Engineer: The target is bacterial small ribosomal subunit protein bS20: MATHKSAEKRARQTIVRNQRNRQVMSTMKTAIRKLRDAIESKQLDKLDELFRETQSVIAVTRRKGVIHANNMARRISRLSAQVKKAKGVAK

The starting antibody Fv, numbered sequentially along each chain, is: VH: EVQLVESGGGLVQPGGSLRLSCAASGYDIDFYSTHWVRQAPGKGLEWIGGIDLLEDKIIFSPKFKGRFTISADTSKNTAYLQMNSLRAEDTAVYYCARLGTFKEFAYWGQGTLVTVSS VL: DIQMTQSPSSLSASVGDRVTITCRASSSISSSSLHWYQQKPGKAPKLLIYSASTLQSGVPSRFSGSRSGTDFTLTISSLQPEDFATYYCQQYSGRSTFGQGTKVEIK

Modelled complex:
């Protein structure tokens, strides 16, 4: 059974972890939104760079335990398909 | 190509419930929000709400909060509108639409008719 | 919530006429938040103009949008037979609202 002081320490640690997780998620969402907007605006010359940056941020998010490996694989796969489709339209 | 297809409309009695589906293709509902707009016969467009899975947010017009809920199944790339306690004034064509970068609706489904009648 | 008051509710016009439709926002909104749609009977709305003045791809240049304060205007410089439809403005500032619509009819 947790003591009163142990329960308080765990509560404080949970608050800090939740704030960090929200910040890590926000960074990933910003990267995905930036890539999505570049695809929509047909900024084809920037897509490879933005995709690599977004891939890296998603991988960091998974490494920090904020998202599962399956989530990472799905997001990367779906984003890769969107980038390829956007470039294919240009040819 | 972005496409949206609504389904699940039909005839329902007052007080009843109905779930509409919006099957999306050409975009991923994880990254773009999906919204519902309805139009009563001979009337204008009325925004109901939307789901933004990237922002973890569901938003509603205040008029519909409480009776309608929006959800999504990312494995099927499909959004849903659950309508409860239906009334005659809920009779309308229900559209789904994708919200764009500038908060515009460039892509719409064909609509599904909901008729609430005894 | 921001109300969009659209005027006129309807109008009759001839092919070749200049048509002007106005939406007034109940409070200040960004131009990037205002969009215009055309709708024909039995069809889904079609985006014409986004961010107040930017033409959607494939939309004829006779359509234009402008802003003065809280008044947003859609102009059709020379009405064509295919332009007889109902037009809506839409804003999105946290939540979305549509204007009531303007029906453009053959005179």
């Amino acid at each position: 059974m947790a003591t009163h002081k142990s329960a308080e320490k765990r509560a404080r640690q949970t608050i800090v972890r939740n704030q960090r997780n929200r910040q890590v998620m926000s960074t990933m969402k910003t990267a995905i939104r930036k890539l999505r907007d570049a695809i929509e605006s047909k900024q084809l010359d920037k897509l490879d760079e933005l995709f690599r940056e977004t891939q890296s941020v998603i991988a960091v998010t998974r490494r920090k335990g904020v998202i599962h490996a399956n989530n990472m694989a799905r997001r990367i796969s779906r984003l890769s398909a969107q980038v390829k489709k956007a470039k294919g339209v240009a040819k | 190509e972005v496409q949206l297809v609504e389904s699940g409309g039909g005839l329902v009695q007052p007080g009843g419930s109905l779930r509409l589906s919006c099957a999306a293709s050409g975009y991923d509902i994880d990254f773009y929000s999906t919204h519902w707009v309805r139009q009563a016969p001979g009337k204008g467009l009325e925004w109901i709400g939307g789901i933004d899975l990237l922002e973890d947010k569901i938003i509603f017009s205040p008029k519909f909060k409480g009776r309608f809920t929006i959800s999504a199944d990312t494995s099927k790339n499909t959004a849903y509108l659950q309508m409860n306690s239906l009334r005659a004034e809920d009779t309308a064509v229900y559209y789904c639409a994708r919200l764009g970068t500038f908060k515009e609706f460039a892509y719409w489904g064909q609509g599904t008719l909901v008729t609430v009648s005894s | 919530d921001i109300q969009m008051t659209q005027s006129p509710s309807s109008l009759s016009a001839s092919v070749g006429d200049r048509v002007t439709i106005t939406c007034r926002a109940s409070s200040s909104i960004s131009s990037s938040s205002l969009h215009w749609y055309q709708q024909k009977p039995g069809k889904a709305p079609k985006l014409l103009i986004y961010s107040a003045s930017t033409l959607q791809s494939g939309v004829p240049s006779r359509f234009s949008g402008s802003r003065s304060g809280t008044d947003f205007t859609l102009t059709i410089s020379s009405l064509q037979p295919e332009d007889f439809a109902t037009y809506y403005c839409q804003q999105y500032s946290g939540r979305s609202t549509f204007g009531q619509g303007t029906k453009v009819e053959i005179k």

Analyst: All structures and outcomes here are model predictions and may not reflect real binding.

Engineer: Does heavy D30S, in CDR-H1, leave binding unchanged?

Analyst: No, predicted binding goes up, making this variant the incumbent. Asp30 forms salt bridges with target Arg74 and Arg78, whereas serine only grazes Arg78. Heavy Leu54 gains packing against target Arg33, and heavy Thr74 loses a backbone hydrogen bond to Arg78. These contacts don't readily explain the gain.

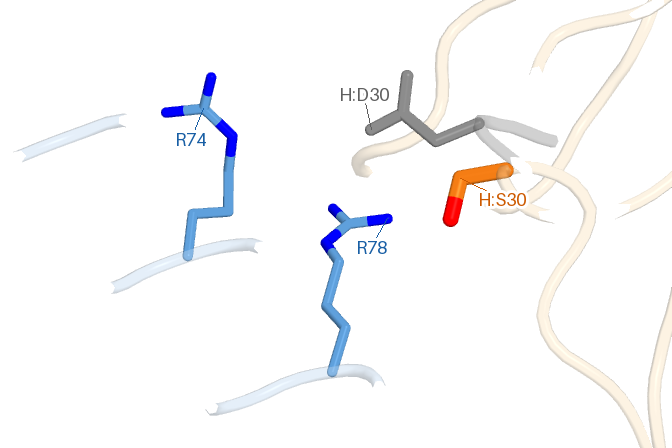
Heavy D30S near target Arg74 and Arg78, with the old side chain gray, the new orange and target residues blue. Here and below, any dashes link polar atoms that lie close in one sampled model; only those that persist from model to model count as bonds in the text.

Engineer: Would heavy D28W be a step backward?

Analyst: Yes, predicted binding worsens sharply. Asp28, in CDR-H1, pairs with target Arg78 and packs against Gln82. With tryptophan, the model cannot place the antibody reliably, perhaps because a bulky neutral ring cannot replace that charge pair.

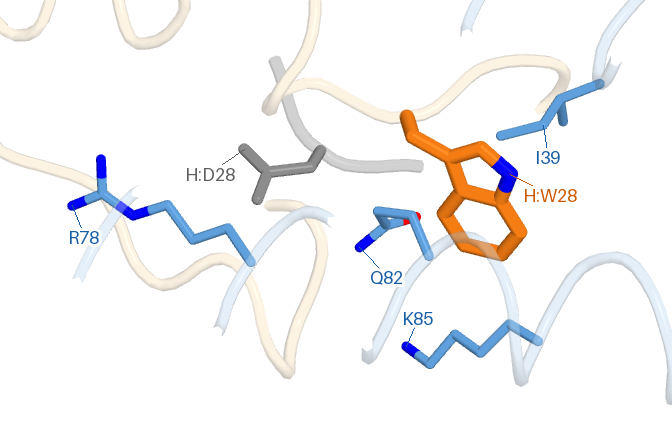
Heavy D28W with target Arg78, Gln82 and Lys85.

Engineer: Is the heavy F31Y variant a better binder than the incumbent?

Analyst: No, it's predicted to be far poorer. Phe31 nestles against target Ile32, Arg78, Leu79 and Gln82, while its backbone hydrogen-bonds to Arg36. Tyrosine leaves the pose uncertain. Its hydroxyl may fit badly in this partly hydrophobic spot.

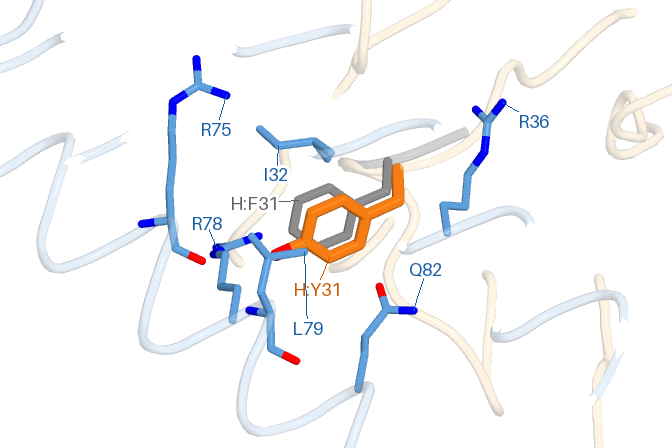
Heavy F31Y laid onto the earlier pose, with target Ile32, Arg36, Arg78 and Leu79.

Engineer: Does heavy S30D with light S96A leave binding unchanged?

Analyst: No, predicted binding goes down. Heavy Ser30 only brushes target Arg78, and light Ser96, in CDR-L3, has no consistent target contact. The variant has no dependable pose. That fits the earlier preference for serine at heavy 30, though the light substitution may contribute.

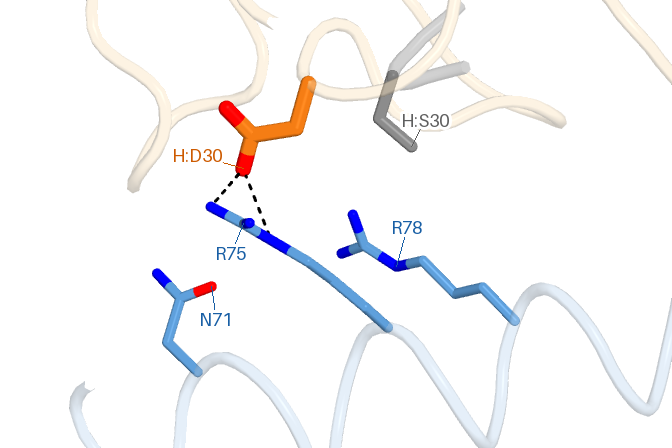
Heavy S30D with target Asn71, Arg75 and Arg78.

Engineer: Would heavy E55R, in CDR-H2, be a step backward?

Analyst: Yes, a large one in the prediction. Glu55 forms a salt bridge with target Arg33, and with arginine no clear pose emerges. Reversing the charge probably turns attraction into repulsion.

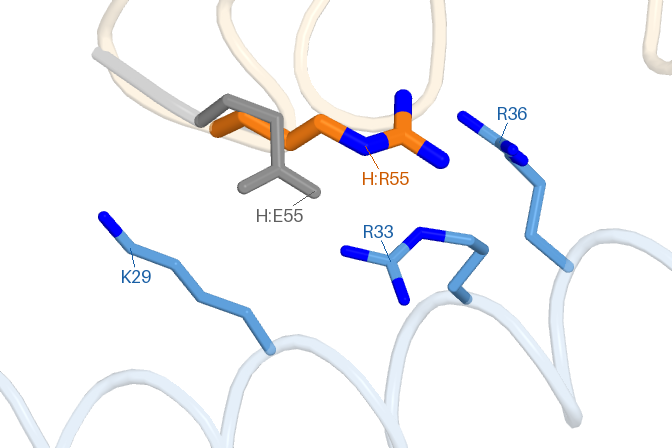
Heavy E55R laid onto the earlier pose, with target Lys29, Arg33 and Arg36.

Engineer: Does heavy Y32R make a better binder than the incumbent?

Analyst: No, a much poorer one is expected. Tyr32, in CDR-H1, packs against target Arg36, while the arginine variant has no reliable placement. Swapping an aromatic face for a positive charge beside Arg36 is a plausible cause.

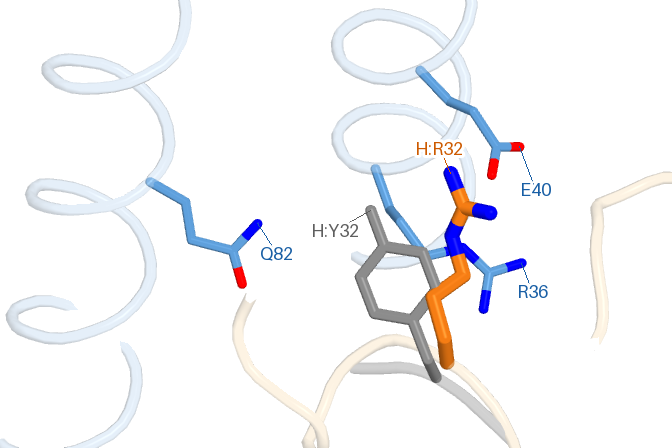
Heavy Y32R laid onto the earlier pose, with target Arg36, Glu40 and Gln82.

Engineer: Do heavy D28Q and heavy R98K together leave binding unchanged?

Analyst: No, predicted binding drops steeply. Asp28 pairs with target Arg78, and Arg98, in CDR-H3, with target Glu40. Glutamine removes one charge, lysine keeps the other but changes its reach, and the pose becomes doubtful. Either could be responsible.

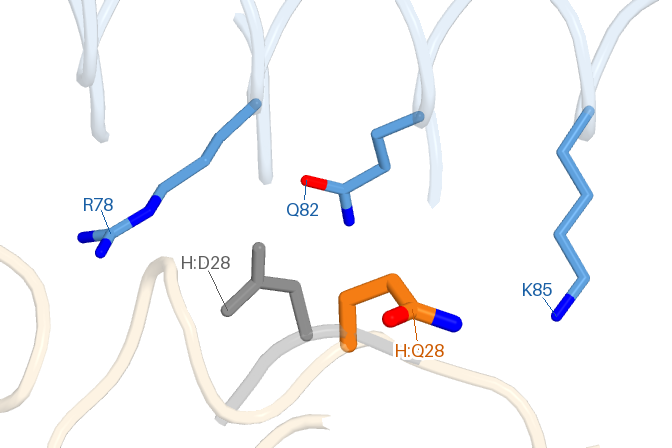
Heavy D28Q with target Arg78, Gln82 and Lys85.

Engineer: Would heavy Y32W be a step backward?

Analyst: No, it's a predicted step forward and becomes the incumbent. Tyrosine packs against target Arg36, while tryptophan covers both Arg36 and Glu40, so the broader ring probably helps. Heavy Glu55 also takes over from heavy Asp56 in pairing with target Lys29, and heavy Thr74 regains its backbone hydrogen bond to Arg78.

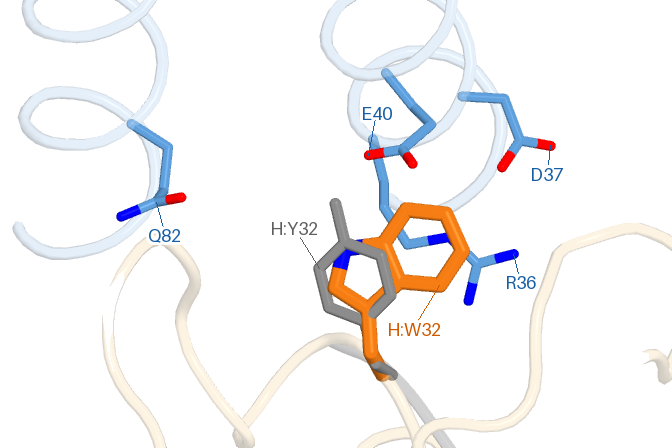
Heavy Y32W with target Arg36, Asp37 and Glu40.

Engineer: Is the variant with heavy D28S and heavy Y107N a better binder?

Analyst: No, it's predicted to be much poorer, with an unresolved pose. Serine lacks the charge that Asp28 offers target Arg78, while Tyr107, in CDR-H3, only skims target Glu40. I suspect the Asp28 substitution, but the effects aren't separated.

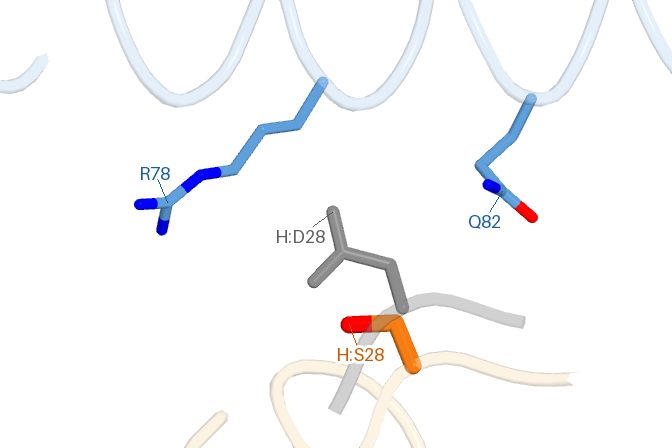
Heavy D28S with target Arg78 and Gln82.

Engineer: Does heavy R98N leave binding unchanged?

Analyst: No, computed binding falls a long way. Arg98 bridges to target Glu40, and with asparagine the model finds no convincing pose. A shorter, neutral side chain cannot form that salt bridge, which suggests the pairing matters.

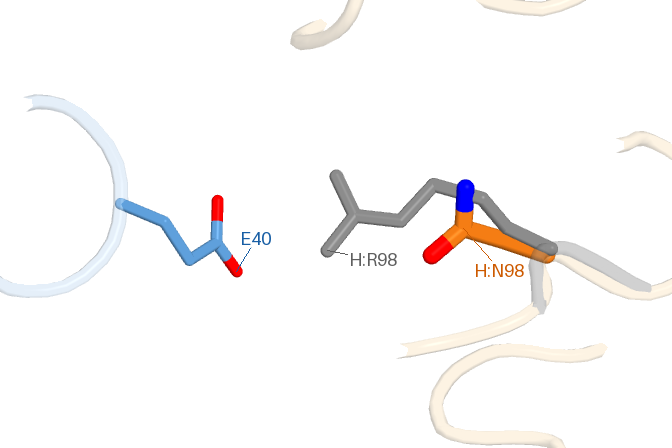
Heavy R98N laid onto the earlier pose, with target Glu40.

Engineer: Would heavy D28G with heavy Y107S be a step backward?

Analyst: Yes, predicted binding worsens greatly, and the placement is uncertain. Glycine removes the side chain that meets target Arg78 and Gln82, and serine removes the ring that grazes Glu40. This again points to Asp28, without clearing the other substitution.

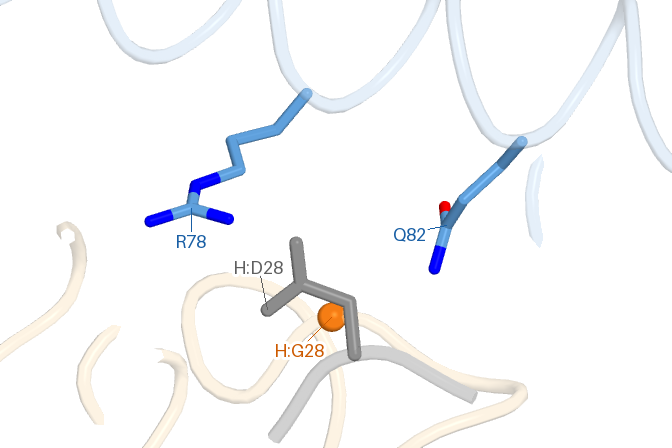
Heavy D28G with target Arg78 and Gln82.

Engineer: Do heavy W32Y and heavy T101F make a better binder than the incumbent?

Analyst: No, a far poorer one is predicted. Trp32 covers target Arg36 and Glu40, while Thr101, in CDR-H3, packs against and hydrogen-bonds to target Asp37. The variant has no trustworthy pose. Earlier designs hold a pose with Tyr32, so phenylalanine beside the charged Asp37 is suspect, though it isn't tried alone.

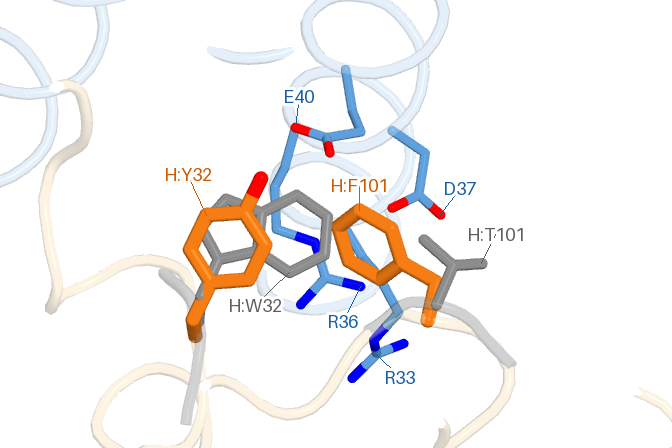
Heavy T101F and W32Y laid onto the earlier pose, with target Arg36, Asp37 and Glu40.

Engineer: Does heavy G26Y with heavy W32D leave binding unchanged?

Analyst: No, expected binding plunges, and the pose is unsettled. Gly26, in CDR-H1, is at the fringe of target Lys85, where tyrosine might crowd the loop. Aspartate removes the Trp32 ring from target Arg36 and Glu40. Both could hurt.

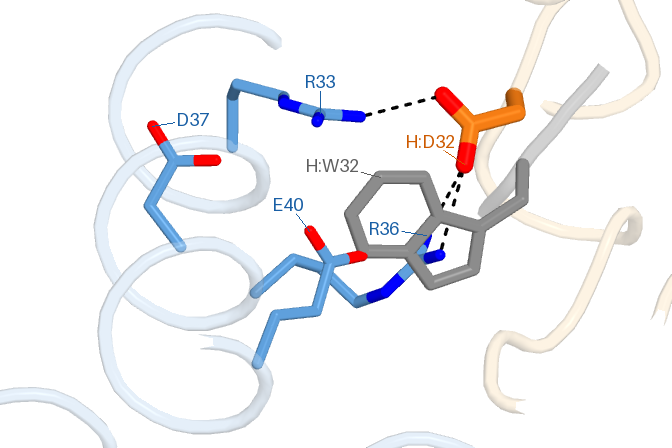
Heavy W32D with target Arg36, Asp37 and Glu40.

Engineer: Would heavy T101K with heavy Y107R be a step backward?

Analyst: No, the prediction is a step forward, and both are kept. Lys101 still packs against target Asp37 but loses threonine's hydrogen bond. Arg107, like tyrosine, only brushes target Glu40. Positive charge near these acidic residues may help, but no new salt bridge appears, and neither substitution can be credited alone.

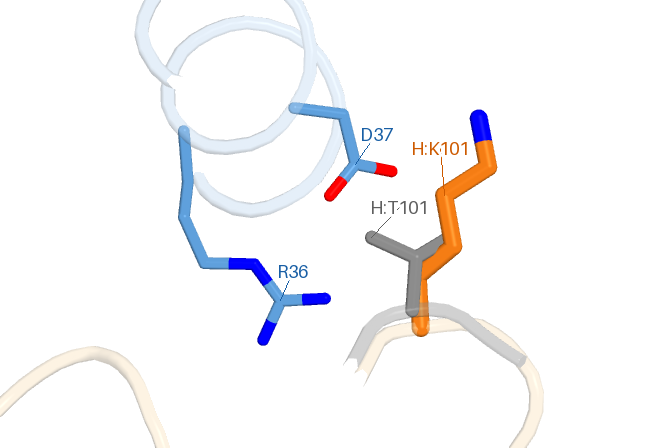
Heavy T101K with target Arg36 and Asp37.

Engineer: Is the heavy K101D variant a better binder than the incumbent?

Analyst: No, it's predicted to be poorer. Lysine rests against target Asp37, whereas aspartate packs against Arg33 and forms salt bridges with Arg33 and Arg36. Meanwhile, heavy Leu54 and Glu55 lose their Arg33 contacts. The new bridges may come at the expense of more useful interactions.

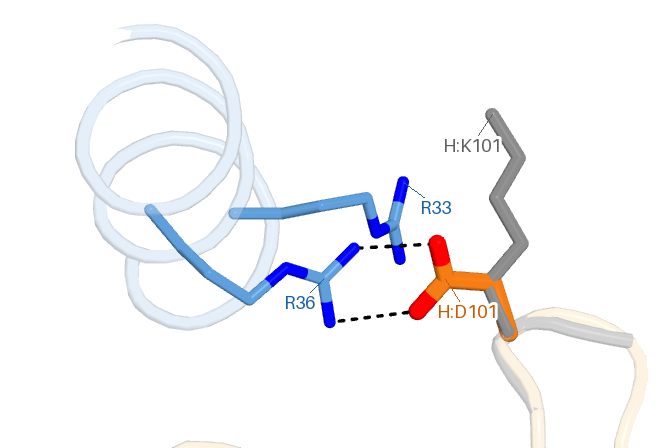
Heavy K101D with target Arg33 and Arg36, the old binder laid onto the new pose.

Engineer: Do heavy W32F and heavy K101E leave binding unchanged?

Analyst: No, predicted binding goes down, and the antibody sits differently. Phe32 keeps tryptophan's contact with target Arg36 but loses Glu40. Glu101 leaves target Asp37, packing against Lys29 and Ile32 and pairing with Arg36 and Arg75. The smaller ring, the reversed charge or both could be responsible.

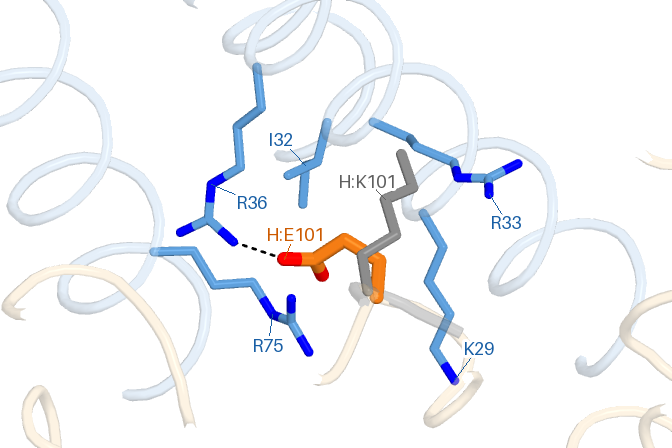
Heavy K101E with target Lys29, Ile32, Arg36 and Arg75, the old binder laid onto the new pose.

Engineer: Which design is best overall?

Analyst: The one carrying heavy D30S, Y32W, T101K and Y107R. It is predicted to bind far better than the start, with moderate confidence in its interface. Its sequence is: VH: EVQLVESGGGLVQPGGSLRLSCAASGYDISFWSTHWVRQAPGKGLEWIGGIDLLEDKIIFSPKFKGRFTISADTSKNTAYLQMNSLRAEDTAVYYCARLGKFKEFARWGQGTLVTVSS VL: DIQMTQSPSSLSASVGDRVTITCRASSSISSSSLHWYQQKPGKAPKLLIYSASTLQSGVPSRFSGSRSGTDFTLTISSLQPEDFATYYCQQYSGRSTFGQGTKVEIK

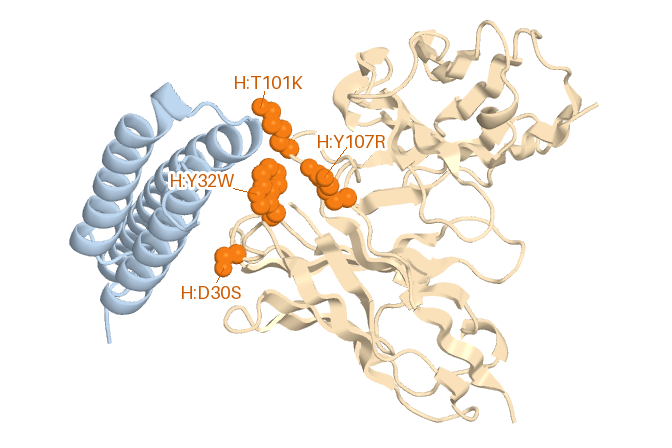
The final complex, with the target pale blue, the binder pale orange and side chains that differ from the start as orange spheres.

Engineer: What does this target want from a binder?

Analyst: The predictions favor a heavy-chain grip on its helices, centered on aromatic rings: Phe31 against target Ile32, Arg36, Arg78 and Leu79, and a broad Trp32 across Arg36 and Glu40. Hydrophobic heavy Leu54 adds packing against target Lys29, Ile32 and Arg33.

Around these, they favor matched charges: heavy Asp28 with target Arg78, heavy Glu55 with target Lys29 and Arg33, and heavy Arg98 with target Glu40. Heavy 30 does better with a small, neutral serine, which hydrogen-bonds to Arg78 in the final model. Heavy Lys101 and Arg107 are favored as a pair, near target Asp37 and Glu40.

They argue against removing or reversing those matched charges, adding a hydroxyl to Phe31, or putting a charge in place of the ring at heavy 32. Acids at heavy 30 and 101 also fare worse despite forming salt bridges, so an extra charge pair need not improve predicted binding.